# Binding a minibinder to a GNAT-family N-acetylglutamate synthase

A surface that mixes charged and oily groups poses a chemical problem: a binder must displace water from the nonpolar patches without stranding the polar groups beside them. This site, on a GNAT-family N-acetylglutamate synthase from Dysgonomonas, interleaves carboxylates and arginines with aromatic rings across helices, strands and loops.

Target sequence: MKVLKYNKTYKDQVLELLNLNTPEYFAPEERDDLIYYLNNFTDNYFVIEDEENTILLGCGGYNITDDLRTARISWDIIHPVAQRKGVGSLLTNYRLNEIIKISTVEIVSVRTSQLVYPFYERFGLELREVVPDFWAKGFDMYRLDCKVTDLRIKIK

Starting 67-residue minibinder: RKYDITPNDLVGFTPRQQARYLEWFQREHAPGDLELAALVEELKRAEAAGDPARFQRALDAFFRAAD

Folding the sequences together gives this model.
């Protein structure tokens, strides 16, 4: 499995990853939110293909805040068949290894859901904020943050 | 700053999500602040109208009032 840079030819496949995780992990109304993101914020967005290069196993990126001090993990979506096969960890370690090289970044942050947040805790991120029903009814926003110096990652 | 919030807190949100987050913030952390409450309502109206310039003006005013 190899981390590849997103480009617009992957857009429909990324939207299909969202569809396959809806309604279990995402609400239907989040589709427009992802389209907005894919049209505007993919400078650091990545995909993982299977070994046969026939499907996407996952996608995710990061975005730097305007003050350059925070990197936000953005739009992580893992194909149901690839869950628990290390795709999420591979993608997260890849991105965190890029982020730690950015001298202005002090904090890594993710805005996720009440369903997914324990995954990010394994990398040292800690829950800081809960916004009820933020993504949609029944889907809370859980914000987790970590100082770059406190991250638990595999250096490559 | 009067409240612990900056434009950086909104990075990555759509206009709809920005208005929703600031509405939650105002209710949770600034419940008596009538100026912020009025700006949240203006953000919601500008978003509903599909008026990006109006939305940005209200957003700038929100962060000035929160500063």
């Amino acid at each position: 499995m190899k981390v590849l840079k997103y480009n617009k030819t992957y857009k429909d496949q990324v939207l299909e990853l969202l569809n396959l995780n809806t309604p279990e992990y995402f609400a239907p109304e989040e589709r427009d939110d992802l389209i907005y993101y894919l049209n505007n914020f993919t400078d650091n967005y990545f995909v993982i293909e299977d070994e046969e290069n026939t499907i996407l196993l996952g996608c995710g990126g990061y975005n730097i805040t305007d003050d350059l001090r925070t990197a936000r993990i953005s739009w992580d979506i893992i194909h149901p068949v690839a869950q628990r096969k290390g795709v999420g960890s591979l993608l997260t370690n890849y991105r965190l290894n890029e982020i730690i090289k950015i001298s202005t970044v002090e904090i890594v942050s993710v805005r996720t859901s009440q369903l997914v947040y324990p995954f990010y805790e394994r990398f040292g991120l800690e829950l800081r904020e809960v916004v009820p029903d933020f993504w949609a009814k029944g889907f809370d926003m859980y914000r987790l943050d970590c100082k770059v110096t406190d991250l638990r990652i595999k250096i490559k | 700053r009067k409240y612990d919030i900056t434009p950086n807190d909104l990075v990555g949100f759509t206009p709809r999500q920005q208005a929703r987050y600031l509405e939650w913030f105002q209710r949770e952390h600034a419940p008596g602040d009538l100026e912020l409450a009025a700006l949240v309502e203006e953000l919601k109206r500008a978003e509903a109208a599909g008026d990006p310039a109006r939305f940005q003006r209200a957003l700038d005013a929100f962060f000035r009032a929160a500063d």

The binder meets the target through a loop, from Asn8 to Thr14, and the first helix that follows. Each variant is compared with the working design, the best sequence up to that point. All structures and binding effects here are computed predictions, not experimental findings.

## 1. Phe13Tyr

Grafting Phe13Tyr onto the starting design is predicted to loosen its grip on the target greatly. The binder's Phe13 lies in the loop, against the target's Arg111, Phe134 and Trp135. Tyrosine adds a hydrogen bond to Arg111 but loses Trp135, and the binder's Asn8 leaves the target's Thr65. The hydroxyl probably costs more to accommodate in this largely nonpolar pocket than its bond repays.

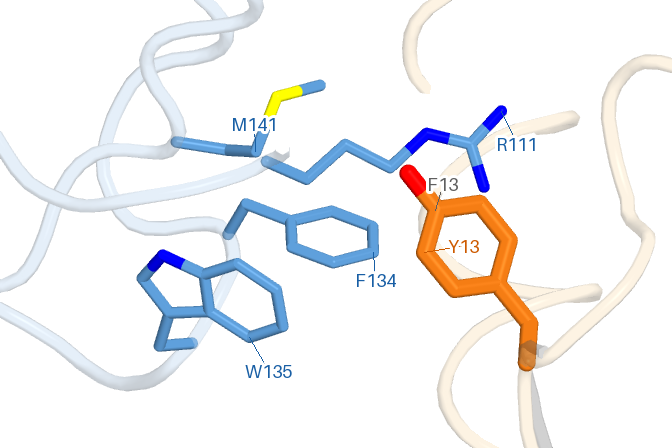
Phe13Tyr beside the target's Arg111, Phe134, Trp135 and Met141, with the old side chain gray, the new one orange and target residues blue. Here and below, any dashes link polar atoms that lie close in one sampled model; the description keeps to bonds found in a majority of the models.

## 2. Arg16Ile

The binder with Arg16Ile should bind about as avidly as the working design, according to the prediction. Arg16, early in the first helix, forms a salt bridge with the target's Asp33, whereas isoleucine makes no lasting contact. The bridge seems to contribute little, as is common when water competes for both charges. Arginine stays.

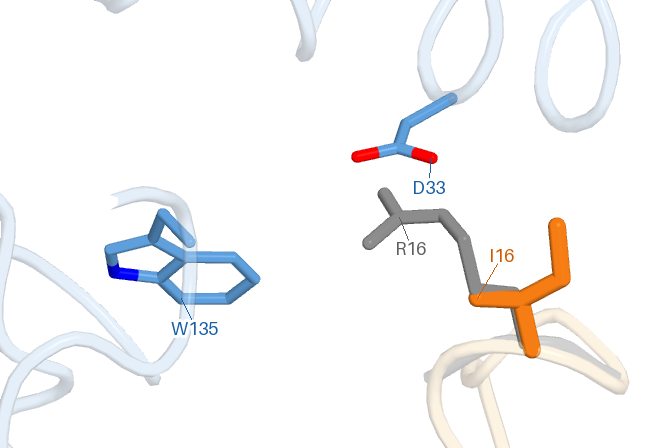
Arg16Ile with the target's Asp33 and Trp135.

## 3. Gln17Val

Taken on its own, Gln17Val appears in the model to disfavor binding strongly. The binder's Gln17 hydrogen-bonds to the target's Asp33 and leans on Phe134; valine keeps only the latter contact. New hydrogen bonds form nearby, but the binder's Val11 and Tyr21 lose theirs to Arg111 and Glu129. A short, β-branched residue, also less suited to a helix, may disturb how the whole segment sits.

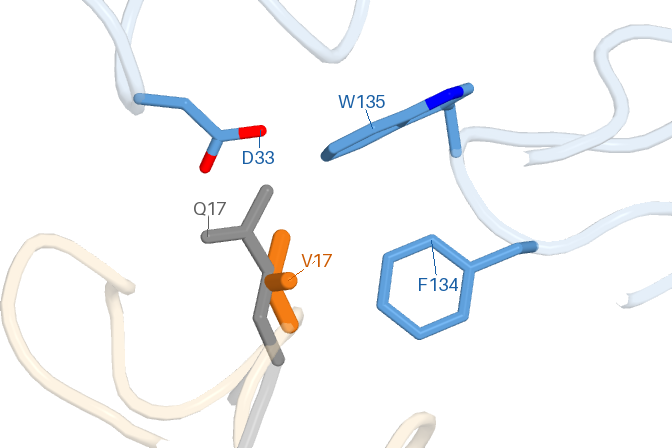
Gln17Val with the target's Asp33, Phe134 and Trp135.

## 4. Asn8Trp

The predicted outcome of Asn8Trp is a less stable complex. In the binder's loop, Asn8 hydrogen-bonds to the backbone of the target's Asp66 and Asp67 and to the Asp67 side chain, while its own backbone bonds to Arg72. Tryptophan rests against both aspartates but gives up these bonds. A compact amide evidently suits this acidic turn better than a bulky ring.

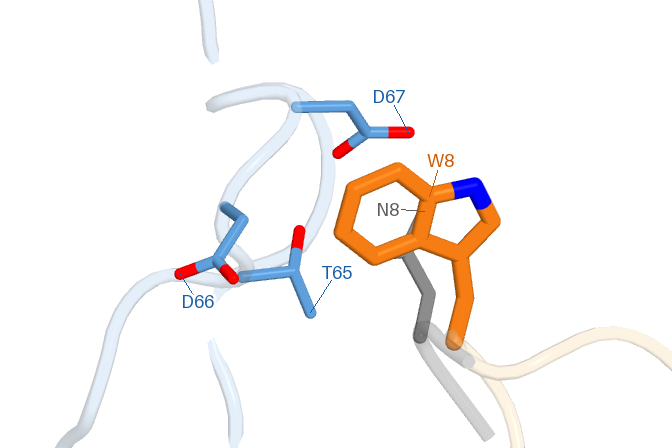
Asn8Trp with the target's Thr65, Asp66 and Asp67.

## 5. Phe13Glu

With Phe13Glu, the binder is expected to hold the target far less firmly. Glutamate forms salt bridges with the target's Arg72 and Arg111, but abandons Phe134 and Trp135, and the backbone of the binder's Val11 trades its bond to Arg111 for one to Arg72. Pairing charges apparently cannot replace burying an aromatic ring here.

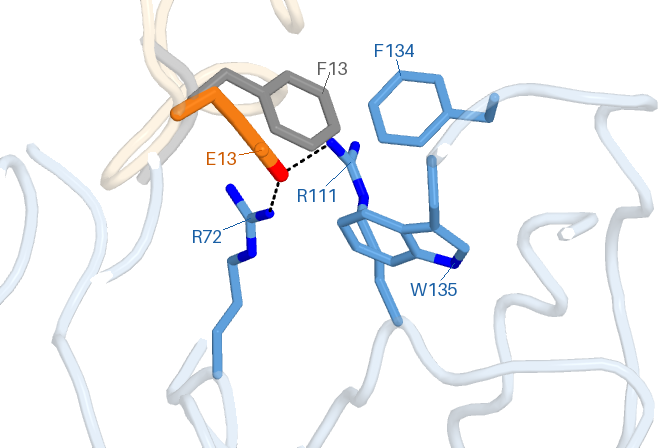
Phe13Glu with the target's Arg72, Arg111, Phe134 and Trp135.

## 6. Trp24Arg

Introducing Trp24Arg loosens the modelled grip on the target. Trp24, farther along the binder's first helix, covers Glu129 and Val131 on a target strand. Arginine still touches Val131 and forms a salt bridge with Glu129, while the binder's Tyr21 loses contact with Val131. The broad indole face is probably worth more than the added charge pair.

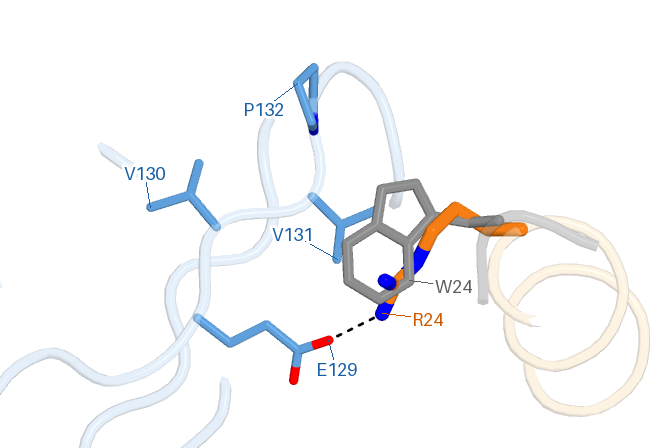
Trp24Arg beside the target's Glu129, Val130, Val131 and Pro132.

## 7. Trp24Ile

The binder with Trp24Ile is predicted to bind less avidly than the working design. Isoleucine reaches the target's Val131 but not Glu129. The binder's Tyr21 again loses Val131, and Arg20 loses its hydrogen bond to the Phe134 backbone. Hydrophobicity alone seems insufficient: both replacements suggest that a wide, flat ring covers the strand and supports its neighbors.

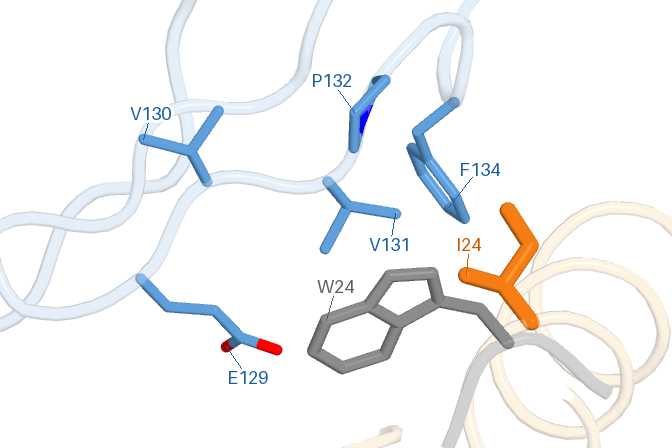
Trp24Ile beside the target's Glu129 through Pro132 and Phe134.

## 8. Tyr21Phe

By itself, Tyr21Phe appears to disfavor binding in the prediction. The binder's Tyr21 hydrogen-bonds to the target's Glu129 and nestles among that residue, Val131, Phe134 and Met141. Without the hydroxyl, the ring retains only Phe134 and Met141. The bond to the carboxylate plausibly also holds the ring against the strand, so a hydroxyl that seems a burden at position 13 is useful here.

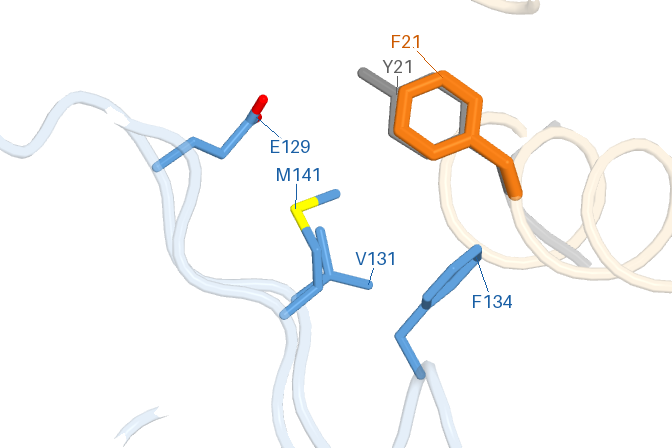
Tyr21Phe with the target's Glu129, Val131, Phe134 and Met141.

## 9. Phe13Arg

The computed outcome of Phe13Arg is a severely destabilized complex. Phenylalanine's contacts with the target's Arg111, Phe134 and Trp135 give way to a binding geometry too uncertain to interpret. Repulsion from Arg111, together with loss of the ring, is a reasonable explanation, though no reliable structure supports it.

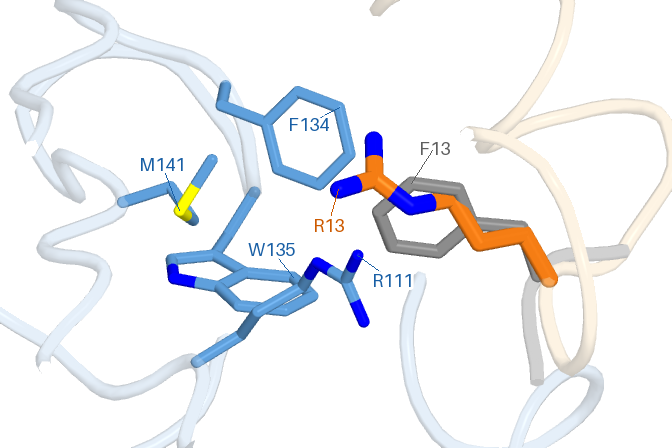
Phe13Arg with the target's Arg111, Phe134, Trp135 and Met141.

## 10. Phe13Trp

With Phe13Trp, the binder is predicted to hold the target more firmly. The indole keeps the contacts with the target's Arg111, Phe134 and Trp135 and extends to Met141, although the binder's Val11 slips from Thr65. The larger ring probably fills more of the pocket, which suggests that tyrosine's difficulty lies in its hydroxyl rather than in bulk alone. This variant becomes the working design.

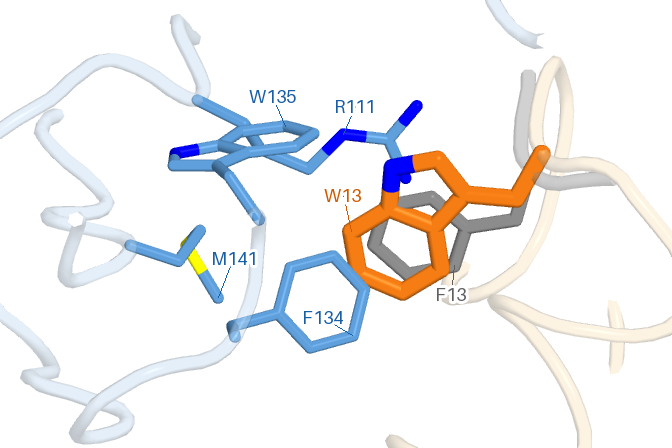
Phe13Trp with the target's Arg111, Phe134, Trp135 and Met141.

## 11. Ala53Glu

Adding Ala53Glu to the working design leaves its predicted grip essentially unchanged. Position 53 lies in the binder's third helix, where neither residue engages the target. The binder's Trp13 loses contact with the target's Trp135 without evident cost, hinting that this contact is dispensable for the indole. Alanine stays.

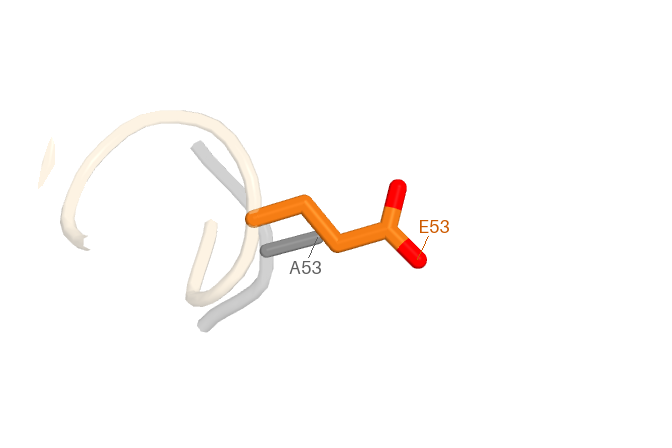
Ala53Glu, with no target residue near enough to draw.

## 12. Gly12Pro

The binder with Gly12Pro is expected to bind more avidly than the working design. Gly12, in the loop, only grazes the target's Tyr36, Phe41 and Arg111; proline settles against Tyr37, Phe41 and Asn63. The binder's Val11 regains Thr65 and Thr14 meets Asp33, while Trp13 leaves Trp135. Proline likely supplies nonpolar surface to an underused aromatic patch and may also stiffen the loop in its bound shape. It joins Trp13 in the working design.

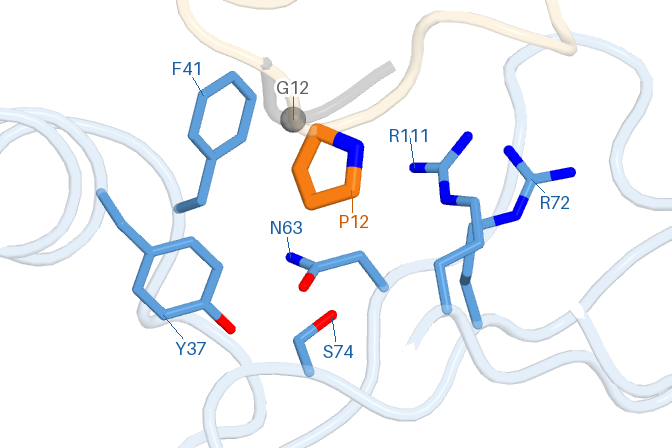
Gly12Pro with the target's Tyr37, Phe41, Asn63, Arg72, Ser74 and Arg111.

## 13. Tyr21Met

Taken alone, Tyr21Met appears to weaken the modelled binding. Methionine touches only the target's Phe134, giving up the Glu129 hydrogen bond and the contacts with Val131 and Met141. The binder's Trp13 shifts from Met141 to Trp135, and Gln17 leaves Phe134. Like phenylalanine, methionine offers Glu129 no hydrogen-bond donor, and its flexible chain probably supports the surrounding side chains poorly.

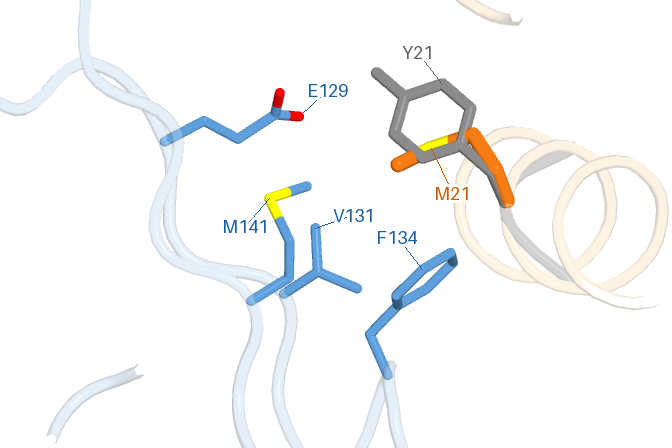
Tyr21Met with the target's Glu129, Val131, Phe134 and Met141.

## 14. Trp13Val

The predicted outcome of Trp13Val is a much less stable complex. Where the binder's tryptophan lies against the target's Arg111, Phe134 and Met141, valine merely brushes Tyr36 and Arg111. A new contact between the binder's Pro12 and the target's Arg72 does not compensate. Valine is nonpolar but apparently too short to occupy the pocket.

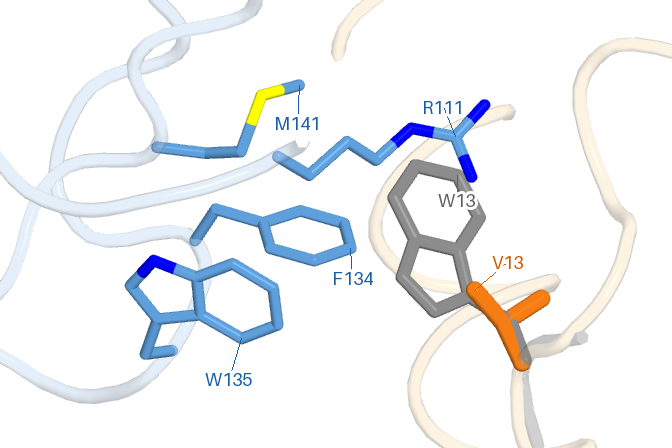
Trp13Val with the target's Arg111, Phe134, Trp135 and Met141.

## 15. His29Tyr

With His29Tyr, the binder holds the target about as firmly in the model. His29, late in the binder's first helix, has no persistent contact with the target, and tyrosine only skims Glu129. A ring at this margin probably buries too little surface to matter. Histidine stays.

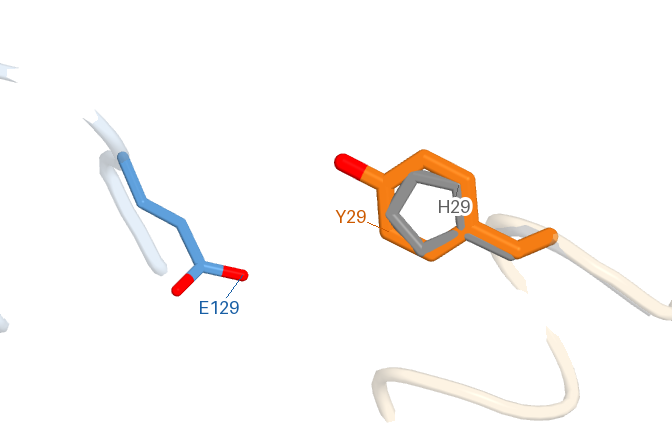
His29Tyr near the target's Glu129.

## 16. Trp13Phe

Grafting Trp13Phe onto the working design leaves the predicted grip about the same. Phenylalanine keeps the target's Arg111 and Phe134 and exchanges Met141 for Trp135, while the binder's Pro12 gains Arg72. Tryptophan's earlier advantage is therefore not evident with proline next door, perhaps because the loop now seats either ring well. Trp13 is retained.

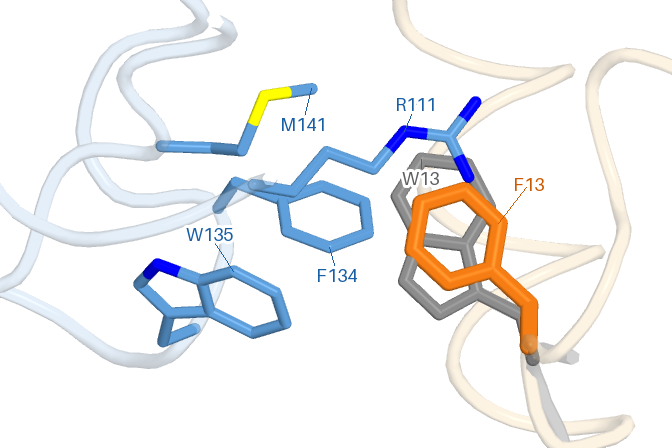
Trp13Phe with the target's Arg111, Phe134, Trp135 and Met141.

## 17. Thr14Lys

The binder with Thr14Lys is predicted to bind less avidly than the working design. Thr14, just before the binder's first helix, rests against the target's Asp33 and Tyr36. Lysine preserves both contacts and adds a salt bridge to Asp33, but the binder's Asn8 loses its hold on the target's Asp67. Accommodating the long chain may shift the loop at the expense of its other end.

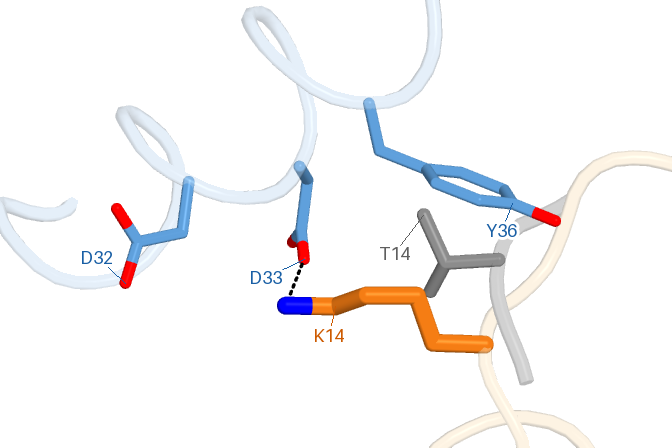
Thr14Lys with the target's Asp32, Asp33 and Tyr36.

## 18. Thr14Ser

On its own, Thr14Ser appears to favor binding in the prediction. Serine keeps threonine's contacts with the target's Asp33 and Tyr36 and adds a hydrogen bond to Asp33. The binder's Arg16 also gains a bond to the backbone of the target's Trp135. Removing the methyl group may free the hydroxyl to face the carboxylate, consistent with this position preferring a small residue. Ser14 enters the working design.

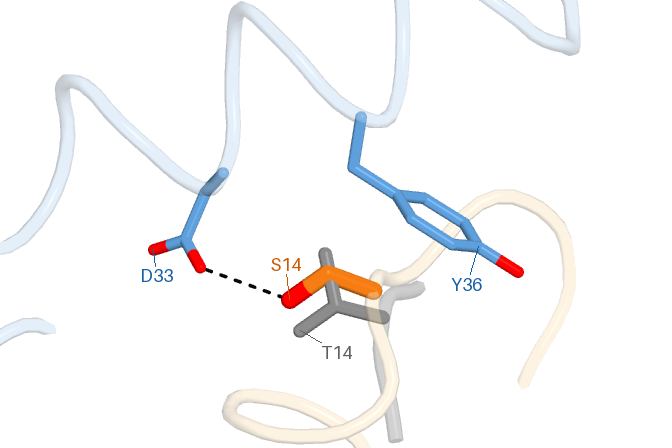
Thr14Ser with the target's Asp33 and Tyr36.

## 19. Val11Ile

The computed outcome of Val11Ile is a complex of about equal stability. The binder's Val11 touches the target's Thr65, and its backbone hydrogen-bonds to Arg72 and Arg111. Isoleucine preserves all of this and also reaches Asp66. The backbone bonds probably matter more than a little extra side chain, and valine stays.

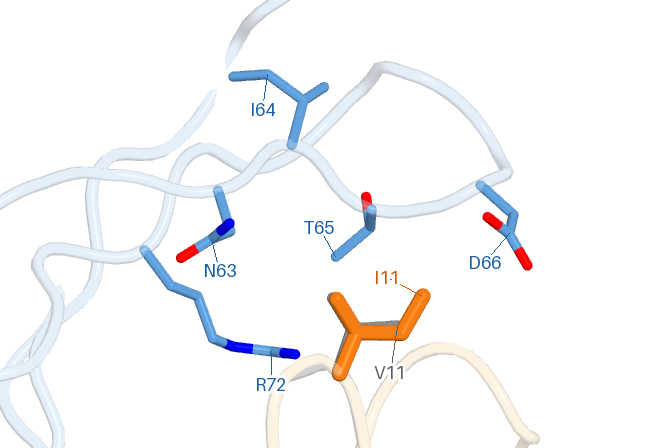
Val11Ile with the target's Asn63 through Asp66 and Arg72.

## The resulting design

The best design combines Gly12Pro, Phe13Trp and Thr14Ser. It is predicted to bind far better than the starting sequence, and its interface is modelled with confidence.

Final sequence: RKYDITPNDLVPWSPRQQARYLEWFQREHAPGDLELAALVEELKRAEAAGDPARFQRALDAFFRAAD

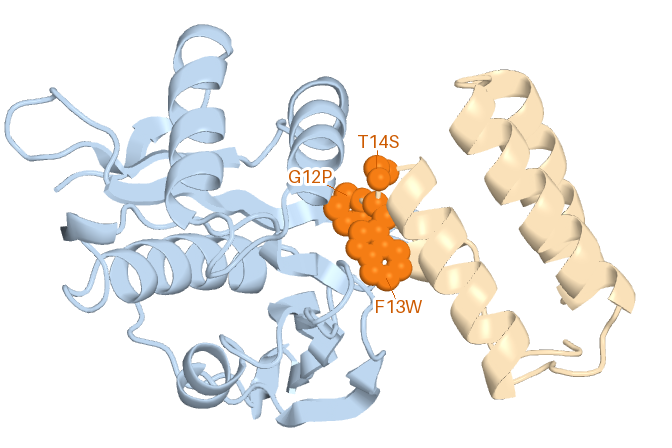
The final complex, with the target pale blue, the binder pale orange and the side chains that differ from the start as orange spheres.

## What this target wants

In the binder's loop, the predictions favor a large aromatic residue without a hydroxyl at position 13, against the target's Arg111 and Phe134. Tryptophan and phenylalanine serve similarly once position 12 is proline, which meets the target's Tyr37 and Phe41. Position 14 prefers a small hydroxyl-bearing residue for Asp33. Asn8 supplies an amide to the target's acidic turn, while the backbones of Asp9 and Val11 engage Arg111.

In the binder's first helix, the predictions favor Tyr21 for its ring and its bond to the target's Glu129, and Trp24 for its broad cover over Glu129 and Val131. Glutamine is preferred to valine at position 17, between the target's Asp33 and Phe134, although its hydrogen bond to Asp33 is absent from the final model. Binder positions 11, 16, 29 and 53 tolerate the substitutions tried.

The changes to avoid are charge, tyrosine or a short side chain at position 13, tryptophan at 8, lysine at 14, and loss of the tyrosine at 21 or the indole at 24. Above all, a complementary charge does not justify a mutation by itself: every variant here that introduces a new salt bridge is predicted to bind less well.